Interviewer: A nanobody against this phage tail protein has to fit a surface where greasy, polar and charged groups sit side by side, and burying a polar group without a partner is costly.

The target sequence is: MAKTCTTSEGDLLDTLCQHYYGHLTGTVEAVLDANQGLANEAQPFRAGVRILLPELPMTASETLQLWD

The starting nanobody is: EVQLVESGGGLVQAGGSLRLSCAASGFTVSDYLTYWYRQAPGKQRVVVASINIFSNTAYSNSVKGRFTISRDNAKNTVYLQMNSLKPEDTAVYYCARSDLDSGGGGLHWGQGTQVTVSS

In silico complex, binder last:
């Protein structure tokens, strides 16, 4: 089931995808595909842009990246 | 105010199970990506599991198959079911919510709950 978000001033699409999906594999592309015209919106976004967040196919459990 | 409060930690023997809870307030837990992290003595804090806004889960290799993250939206709570516990799982466990306010790189942390696995 798709969800929506509304941007804050300064949001970037890849940061939003990381925030909501937890990864960037195919997520930015899927969001662009679900939101006609979004690729033409300037980034960083102004506040108030509505973005549809499509549900992506479930992947097997992903390995989380460790950091130092 | 955003708050995350972990509970359910304790002392357990190897092979045992514990269920940790992360009670959220000040936000709706299903609207955010939630992580469980742990920090072993003398080590850095590392992620062990996550659940995203669509309930897709991910796990570190060290816990995959033994730990299960889940969410109860009615109670605004995230859980970590930990089975087949090993002494290596001894750590303070933290839940954390992703945070857009710092450009997507920050997290809101709970205070942590101690898990000790004796052999």
């Amino acid at each position: 089931m798709a969800k929506t978000c509304t941007t804050s001033e300064g949001d970037l699409l890849d940061t939003l995808c990381q925030h909501y999906y937890g990864h960037l594999t195919g997520t930015v592309e899927a969001v662009l595909d679900a939101n006609q015209g979004l690729a033409n919106e300037a980034q960083p976004f102004r506040a108030g842009v509505r973005i549809l967040l499509p549900e992506l196919p479930m992947t097997a459990s992903e390995t989380l990246q460790l950091w130092d | 105010e955003v708050q995350l409060v972990e509970s359910g930690g304790g002392l357990v023997q190897a092979g045992g199970s514990l269920r940790l809870s992360c009670a959220a307030s000040g936000f709706t837990v299903s609207d955010y990506l939630t992580y469980w992290y742990r920090q072993a003595p003398g080590k850095q804090r590392v992620v062990v599991a996550s659940i995203n806004i669509f309930s897709n889960t991910a796990y570190s290799n060290s816990v995959k198959g033994r730990f299960t993250i889940s969410r109860d939206n009615a109670k605004n709570t995230v859980y970590l079911q930990m089975n087949s516990l090993k002494p290596e799982d001894t750590a303070v466990y933290y839940c954390a919510r992703s945070d857009l306010d710092s450009g997507g790189g920050g997290l809101h942390w709970g205070q942590g709950t101690q898990v000790t696995v004796s052999s």

How do we judge an edit?

Designer: Against the baseline, the best design so far. Structures and outcomes alike are computed predictions, with no assay behind them. Numbering runs sequentially along each chain, not by an antibody scheme.

Interviewer: Do the binder edits Leu33→Gln in CDR1 and Leu100→Ser in CDR3 make the association less stable?

Designer: Yes, predicted stability falls. In the baseline, Leu33 rests against the target's His19 and Gly22, and Leu100 against its Leu16 and His19. The variant has no reliable pose, but polar replacements plausibly cover that helix less well.

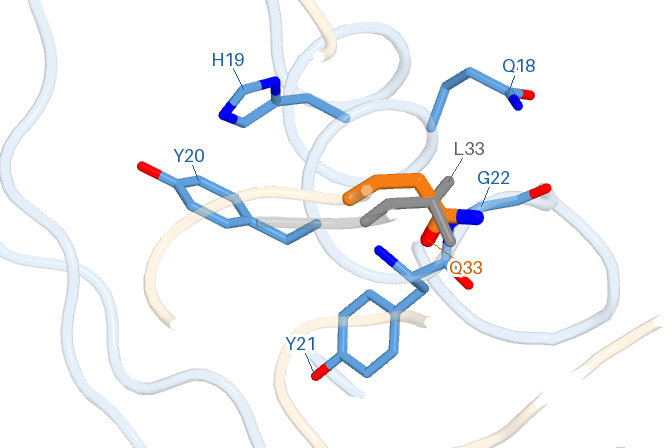
Leu33→Gln near target His19 and Gly22, with the old side chain gray, the new one orange and target residues blue. Dashes in these pictures mark polar contacts in a single prediction; the text follows the consensus of the predictions, so the two can differ.

Interviewer: Ile53→Leu with Phe54→Leu, in CDR2: keep or toss?

Designer: Toss; predicted binding worsens sharply. Ile53 meets target Lys3 and Tyr20, while Phe54 spans target Ala2, Lys3, Tyr21, Leu53, Pro54 and Glu55. The variant cannot be placed confidently. Both positions stay hydrophobic, so shape probably matters.

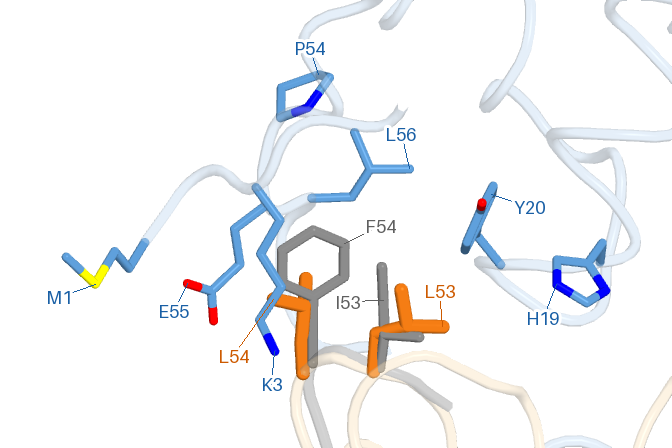
Ile53→Leu and Phe54→Leu, laid onto the earlier pose, near target Lys3, Tyr20 and Pro54.

Interviewer: Is Phe54→Ile alone a stronger binder than the baseline?

Designer: No, it is predicted to be far weaker, with no dependable pose. A smaller, branched side chain probably cannot reproduce the ring's broad, flat contact.

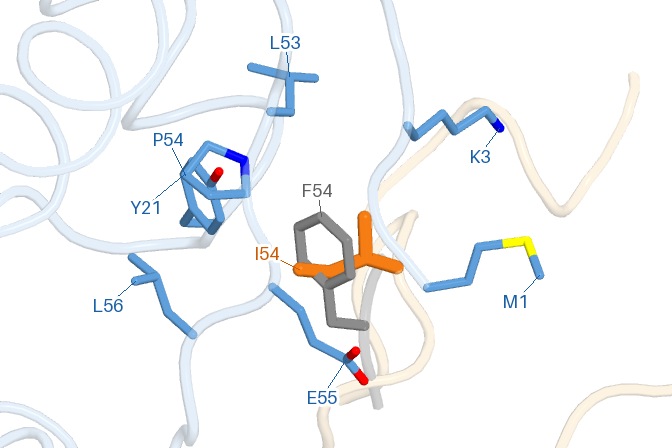
Phe54→Ile near target Lys3, Tyr21, Leu53 and Pro54.

Interviewer: With Asn56→Gly in CDR2, would you call the result stronger or weaker?

Designer: Neither; modelled binding is comparable. Asn56 only grazes target Met58, and glycine grazes target Ser61. The binder's Ala58 and Tyr59 gain contacts with target Leu66, without a net benefit, so the baseline stays.

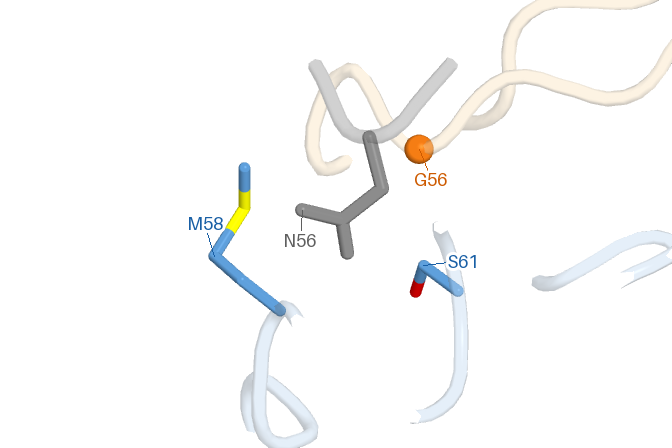
Asn56→Gly near target Met58 and Ser61.

Interviewer: Does Asn52→Val in CDR2 destabilize the association?

Designer: Yes, severely, in the prediction. Asn52 lies against target Tyr21 and hydrogen-bonds to its backbone. The variant's pose is uncertain, but valine's side chain cannot make that bond, which may explain the loss.

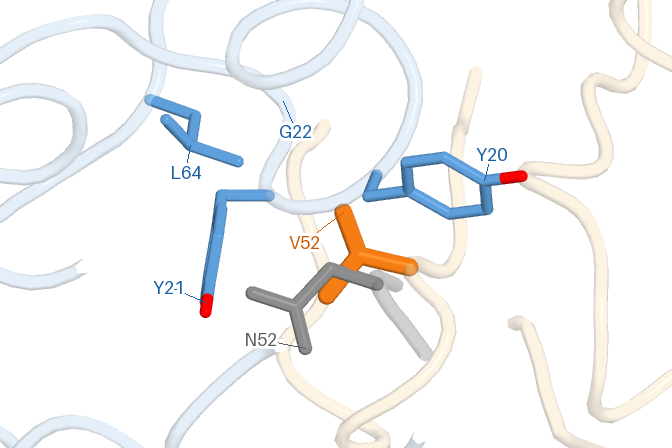
Asn52→Val near target Tyr20, Tyr21 and Gly22.

Interviewer: Leu33→Gln by itself: keep or toss?

Designer: Toss; expected binding worsens, and no clear pose emerges. This edit hurts even with binder Leu100 intact, perhaps because an amide is harder to bury against target His19 and Gly22.

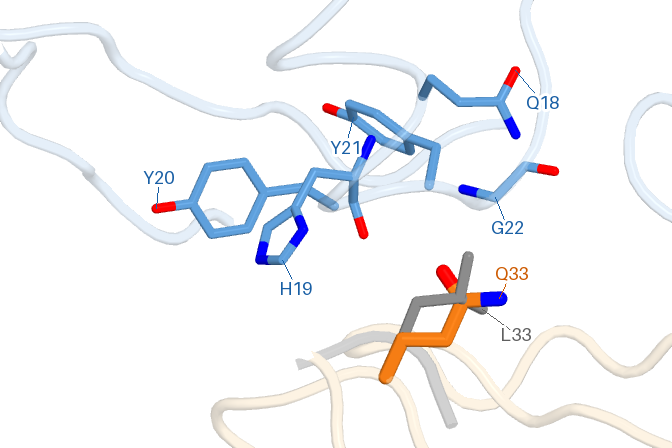
Leu33→Gln near target Gln18, His19 and Gly22.

Interviewer: Is Leu33→Asn, together with the CDR3 edit Gly103→Ser, stronger than the baseline?

Designer: No, it is modelled as weaker. Leucine's nonpolar contact is given up, while Gly103 only brushes target Thr15 to begin with. I suspect position 33, but the edits come together and the new contacts are unresolved.

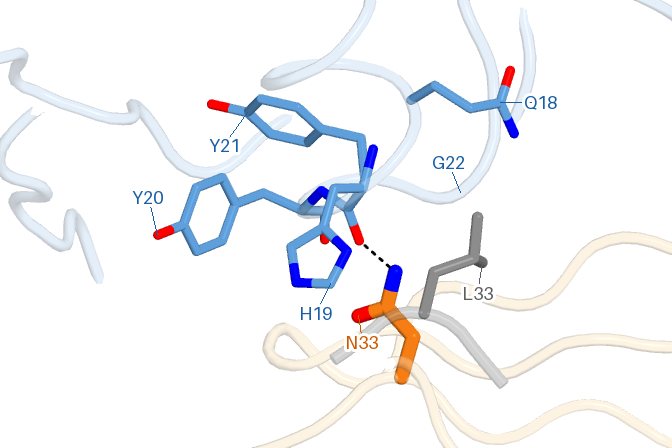
Leu33→Asn near target His19, Tyr21 and Gly22.

Interviewer: Would Asn52→Met give a stronger or weaker binder?

Designer: Much weaker, by prediction, and without a trustworthy pose. Methionine is longer and more flexible than valine, yet it also lacks the amide that bonds to the backbone of target Tyr21. Two differently shaped nonpolar replacements both fare badly, which suggests that the hydrogen bond matters.

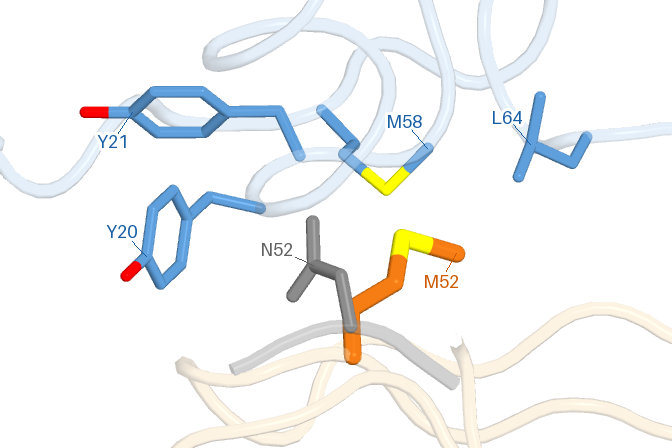
Asn52→Met near target Tyr20, Tyr21, Met58 and Leu64.

Interviewer: Does Gly104→Asp in CDR3 make the association less stable?

Designer: No, computed stability is about the same, so the edit is not carried forward. Glycine skims target Thr15, and aspartate finds no lasting partner. The pose shifts and binder Ala58 leaves target Leu64, apparently at little cost.

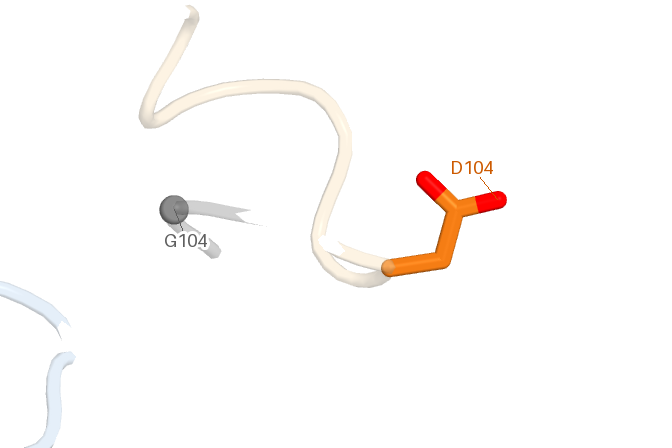
Gly104→Asp, with the old binder laid onto the new pose and no target residue close enough to draw.

Interviewer: Ser50→Glu in CDR2: keep or toss?

Designer: Either; predicted binding hardly moves, and the baseline stays. Serine only just reaches target Leu64, whereas the longer glutamate lies against target Leu66. Any gain in packing may be offset by placing a charge beside a greasy side chain.

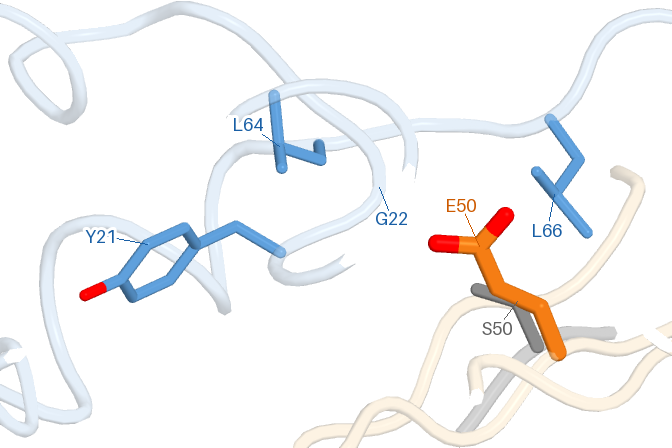
Ser50→Glu near target Tyr21, Leu64 and Leu66.

Interviewer: Is the Leu33→Phe design a stronger binder than the baseline?

Designer: No, it is expected to be far weaker, and its placement is uncertain. Phenylalanine is hydrophobic too, but its ring may be too bulky for the space beside target His19 and Gly22. Taken with glutamine and asparagine, this suggests that both size and nonpolar character count here.

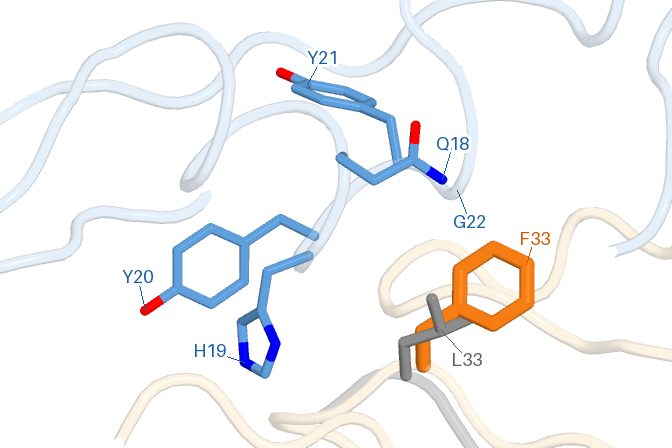
Leu33→Phe near target Gln18, His19 and Gly22.

Interviewer: With Gly105→Leu in CDR3, would you call the result stronger or weaker?

Designer: Stronger in the prediction, and it becomes the baseline. Glycine has no consistent contact, while leucine reaches target Thr15, Gln18 and His19 along one face of the helix, probably covering surface that was left open. Elsewhere, binder Val46 meets target Asp68, binder Ala58 meets target Leu66, and the backbone of binder Tyr59 hydrogen-bonds to that leucine's backbone.

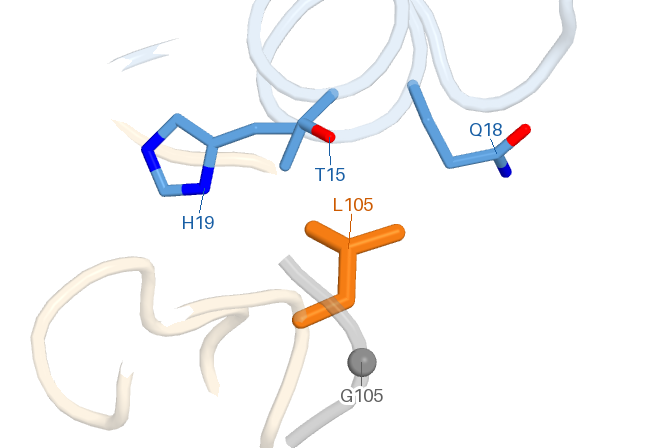
Gly105→Leu near target Thr15, Gln18 and His19.

Interviewer: On that baseline, do Ile53→Leu and the CDR3 edit Ser98→Glu destabilize the association?

Designer: Yes, modelled stability drops steeply. Ile53 sits against target Lys3 and Tyr20, with a backbone hydrogen bond to the latter, and Ser98 touches and hydrogen-bonds to target His19. Different branching could disturb the first site, or a long acid could crowd the second. With no reliable pose and neither edit made alone, I cannot divide the blame.

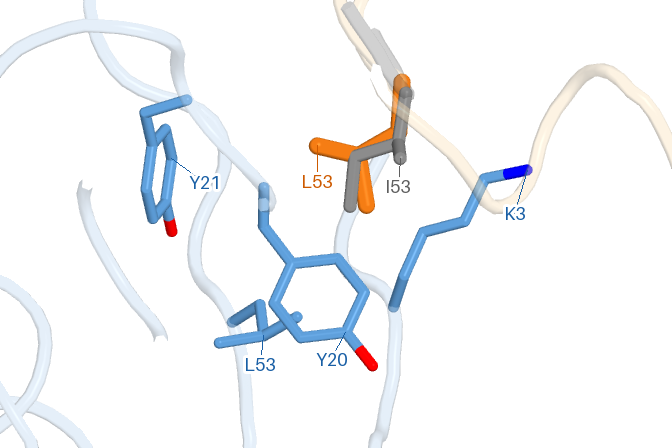
Ile53→Leu near target Lys3, Tyr20, Tyr21 and Leu53.

Interviewer: Asn56→Glu: keep or toss?

Designer: Toss; predicted binding worsens. Asn56 has no regular partner in this baseline, and glutamate makes only glancing contact with target His23, Leu56 and Ser61. An unpaired charge may be a burden, though these contacts do not really explain the loss.

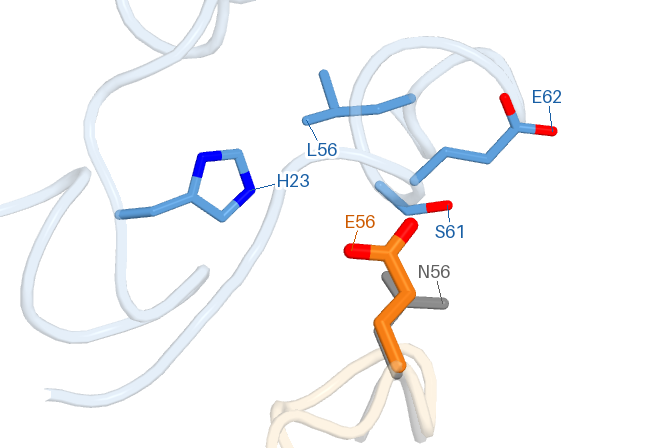
Asn56→Glu near target His23, Leu56, Ser61 and Glu62.

Interviewer: Is the design with Tyr35→Trp in CDR1 and Tyr59→Asp in CDR2 stronger than the baseline?

Designer: No, it is computed to be weaker. Tyr35 only brushes target Gln18, while tryptophan settles against target Leu64 and Trp67. But position 59 trades its backbone bond with target Leu66 for a light touch on Leu64, and binder Ser60 and Asn61 lose hydrogen bonds to target Asp68 and Gln65. Those losses along the target's C-terminal stretch may outweigh the added packing, although neither edit is isolated.

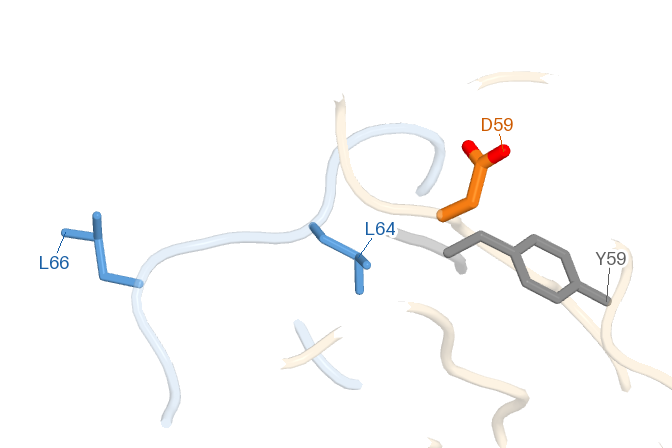
Tyr59→Asp near target Leu64 and Leu66.

Interviewer: With Leu105 now in the binder, would Asn56→Gly make it stronger or weaker?

Designer: Neither; expected binding is again comparable, and asparagine stays. Neither residue holds a contact with the target. Binder Val46 and Ser60 lose contacts with target Asp68, and binder Asn61 its bond to target Gln65, which suggests that these framework contacts contribute little.

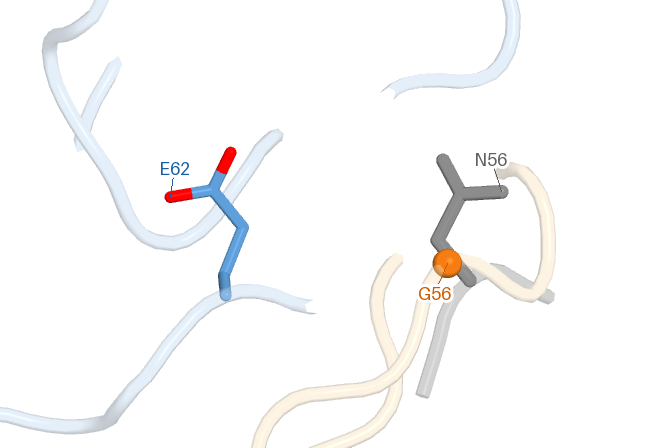
Asn56→Gly near target Glu62.

Interviewer: Do Ser30→Asp in CDR1 and Asn56→Glu together make the association less stable?

Designer: No, it is predicted to become far more stable, and both edits join the baseline. Asp30 keeps serine's backbone hydrogen bond to target Lys3 and adds a salt bridge with that lysine. Glu56 now rests on target Ser61, while binder Ser98 loses its packing against target His19. Since Asn56→Glu alone hurts, the new charge pair is the likely source of the gain. Asp30 never appears without Glu56, though, so they may cooperate.

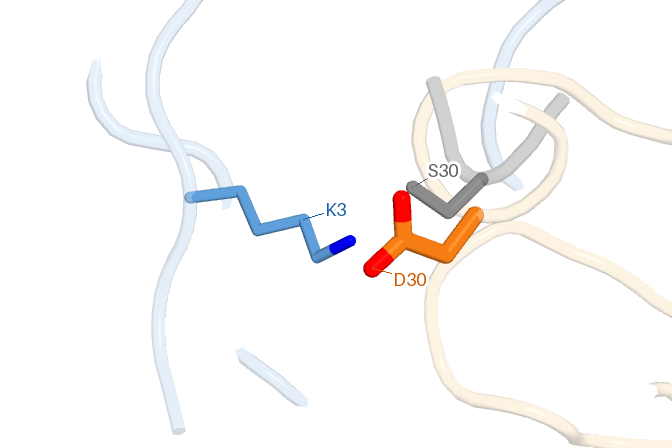
Ser30→Asp near target Lys3.

Interviewer: Phe54→Tyr with Leu105→Met: keep or toss?

Designer: Toss; modelled binding worsens greatly. Tyrosine adds hydrogen bonds to the backbones of target Lys3 and Leu53, and binder Ile53 gains contact with that leucine, but the ring no longer touches target Met1 and Ala2. Methionine loses the hold that Leu105 has on target Thr15, Gln18 and His19. Either edit could be responsible; the new bonds apparently do not repay the lost packing.

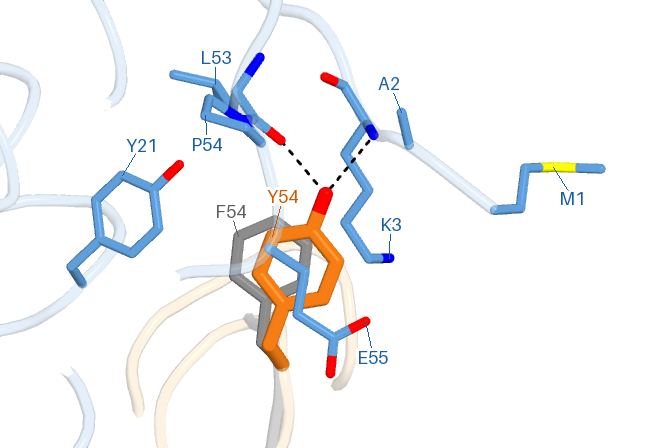
Phe54→Tyr near target Met1, Ala2, Lys3, Tyr21 and Leu53.

Interviewer: Is the Leu100→Gln design a stronger binder than the baseline?

Designer: No, it is predicted to be much weaker. Leucine covers target Thr15, Leu16 and His19, whereas glutamine touches and hydrogen-bonds to target Tyr20 instead. Binder Leu105 also comes away from target Gln18 and His19, so the two leucines seem to work as one nonpolar patch.

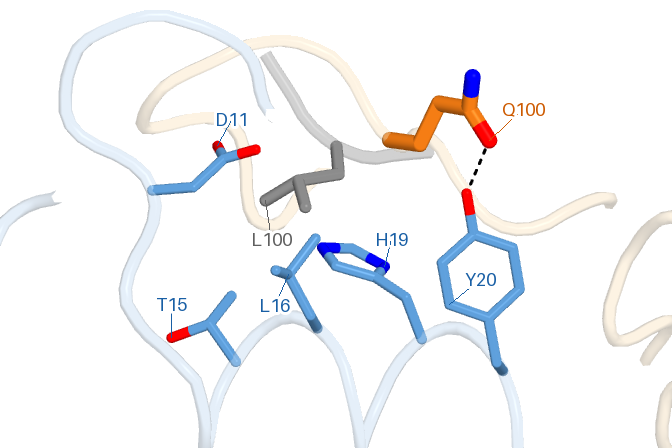
Leu100→Gln near target Thr15, Leu16, His19 and Tyr20.

Interviewer: Which design is the best overall?

Designer: The one carrying Ser30→Asp, Asn56→Glu and Gly105→Leu. It is predicted to bind far better than the start, with moderate confidence in the modelled interface.

Its sequence is: EVQLVESGGGLVQAGGSLRLSCAASGFTVDDYLTYWYRQAPGKQRVVVASINIFSETAYSNSVKGRFTISRDNAKNTVYLQMNSLKPEDTAVYYCARSDLDSGGLGLHWGQGTQVTVSS

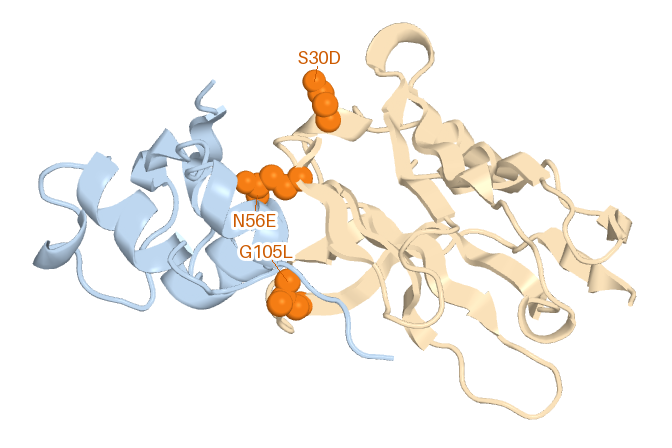
The whole final complex, with the target pale blue, the binder pale orange and the side chains that differ from the start as orange spheres.

Interviewer: So what does this target want from a binder?

Designer: The predictions favor nonpolar cover for the target helix around His19, supplied by leucines at binder positions 33, 100 and 105. In CDR2, they favor an amide at 52 to bond with the backbone of target Tyr21, and a phenyl ring at 54 to span target Lys3, Tyr21 and Leu53. They also favor an acid at binder position 30 to pair with target Lys3, at least alongside binder Glu56. Binder Ile53, Tyr59 and Ser98 look worth preserving, though that evidence comes only from paired edits.

They disfavor polar replacements at 33 or 100, a bulky ring at 33, nonpolar side chains at 52 and aliphatic ones at 54. Acids at 50 and 104, which find no charged partner, bring no predicted gain, and a new hydrogen bond appears to be a poor trade for established packing.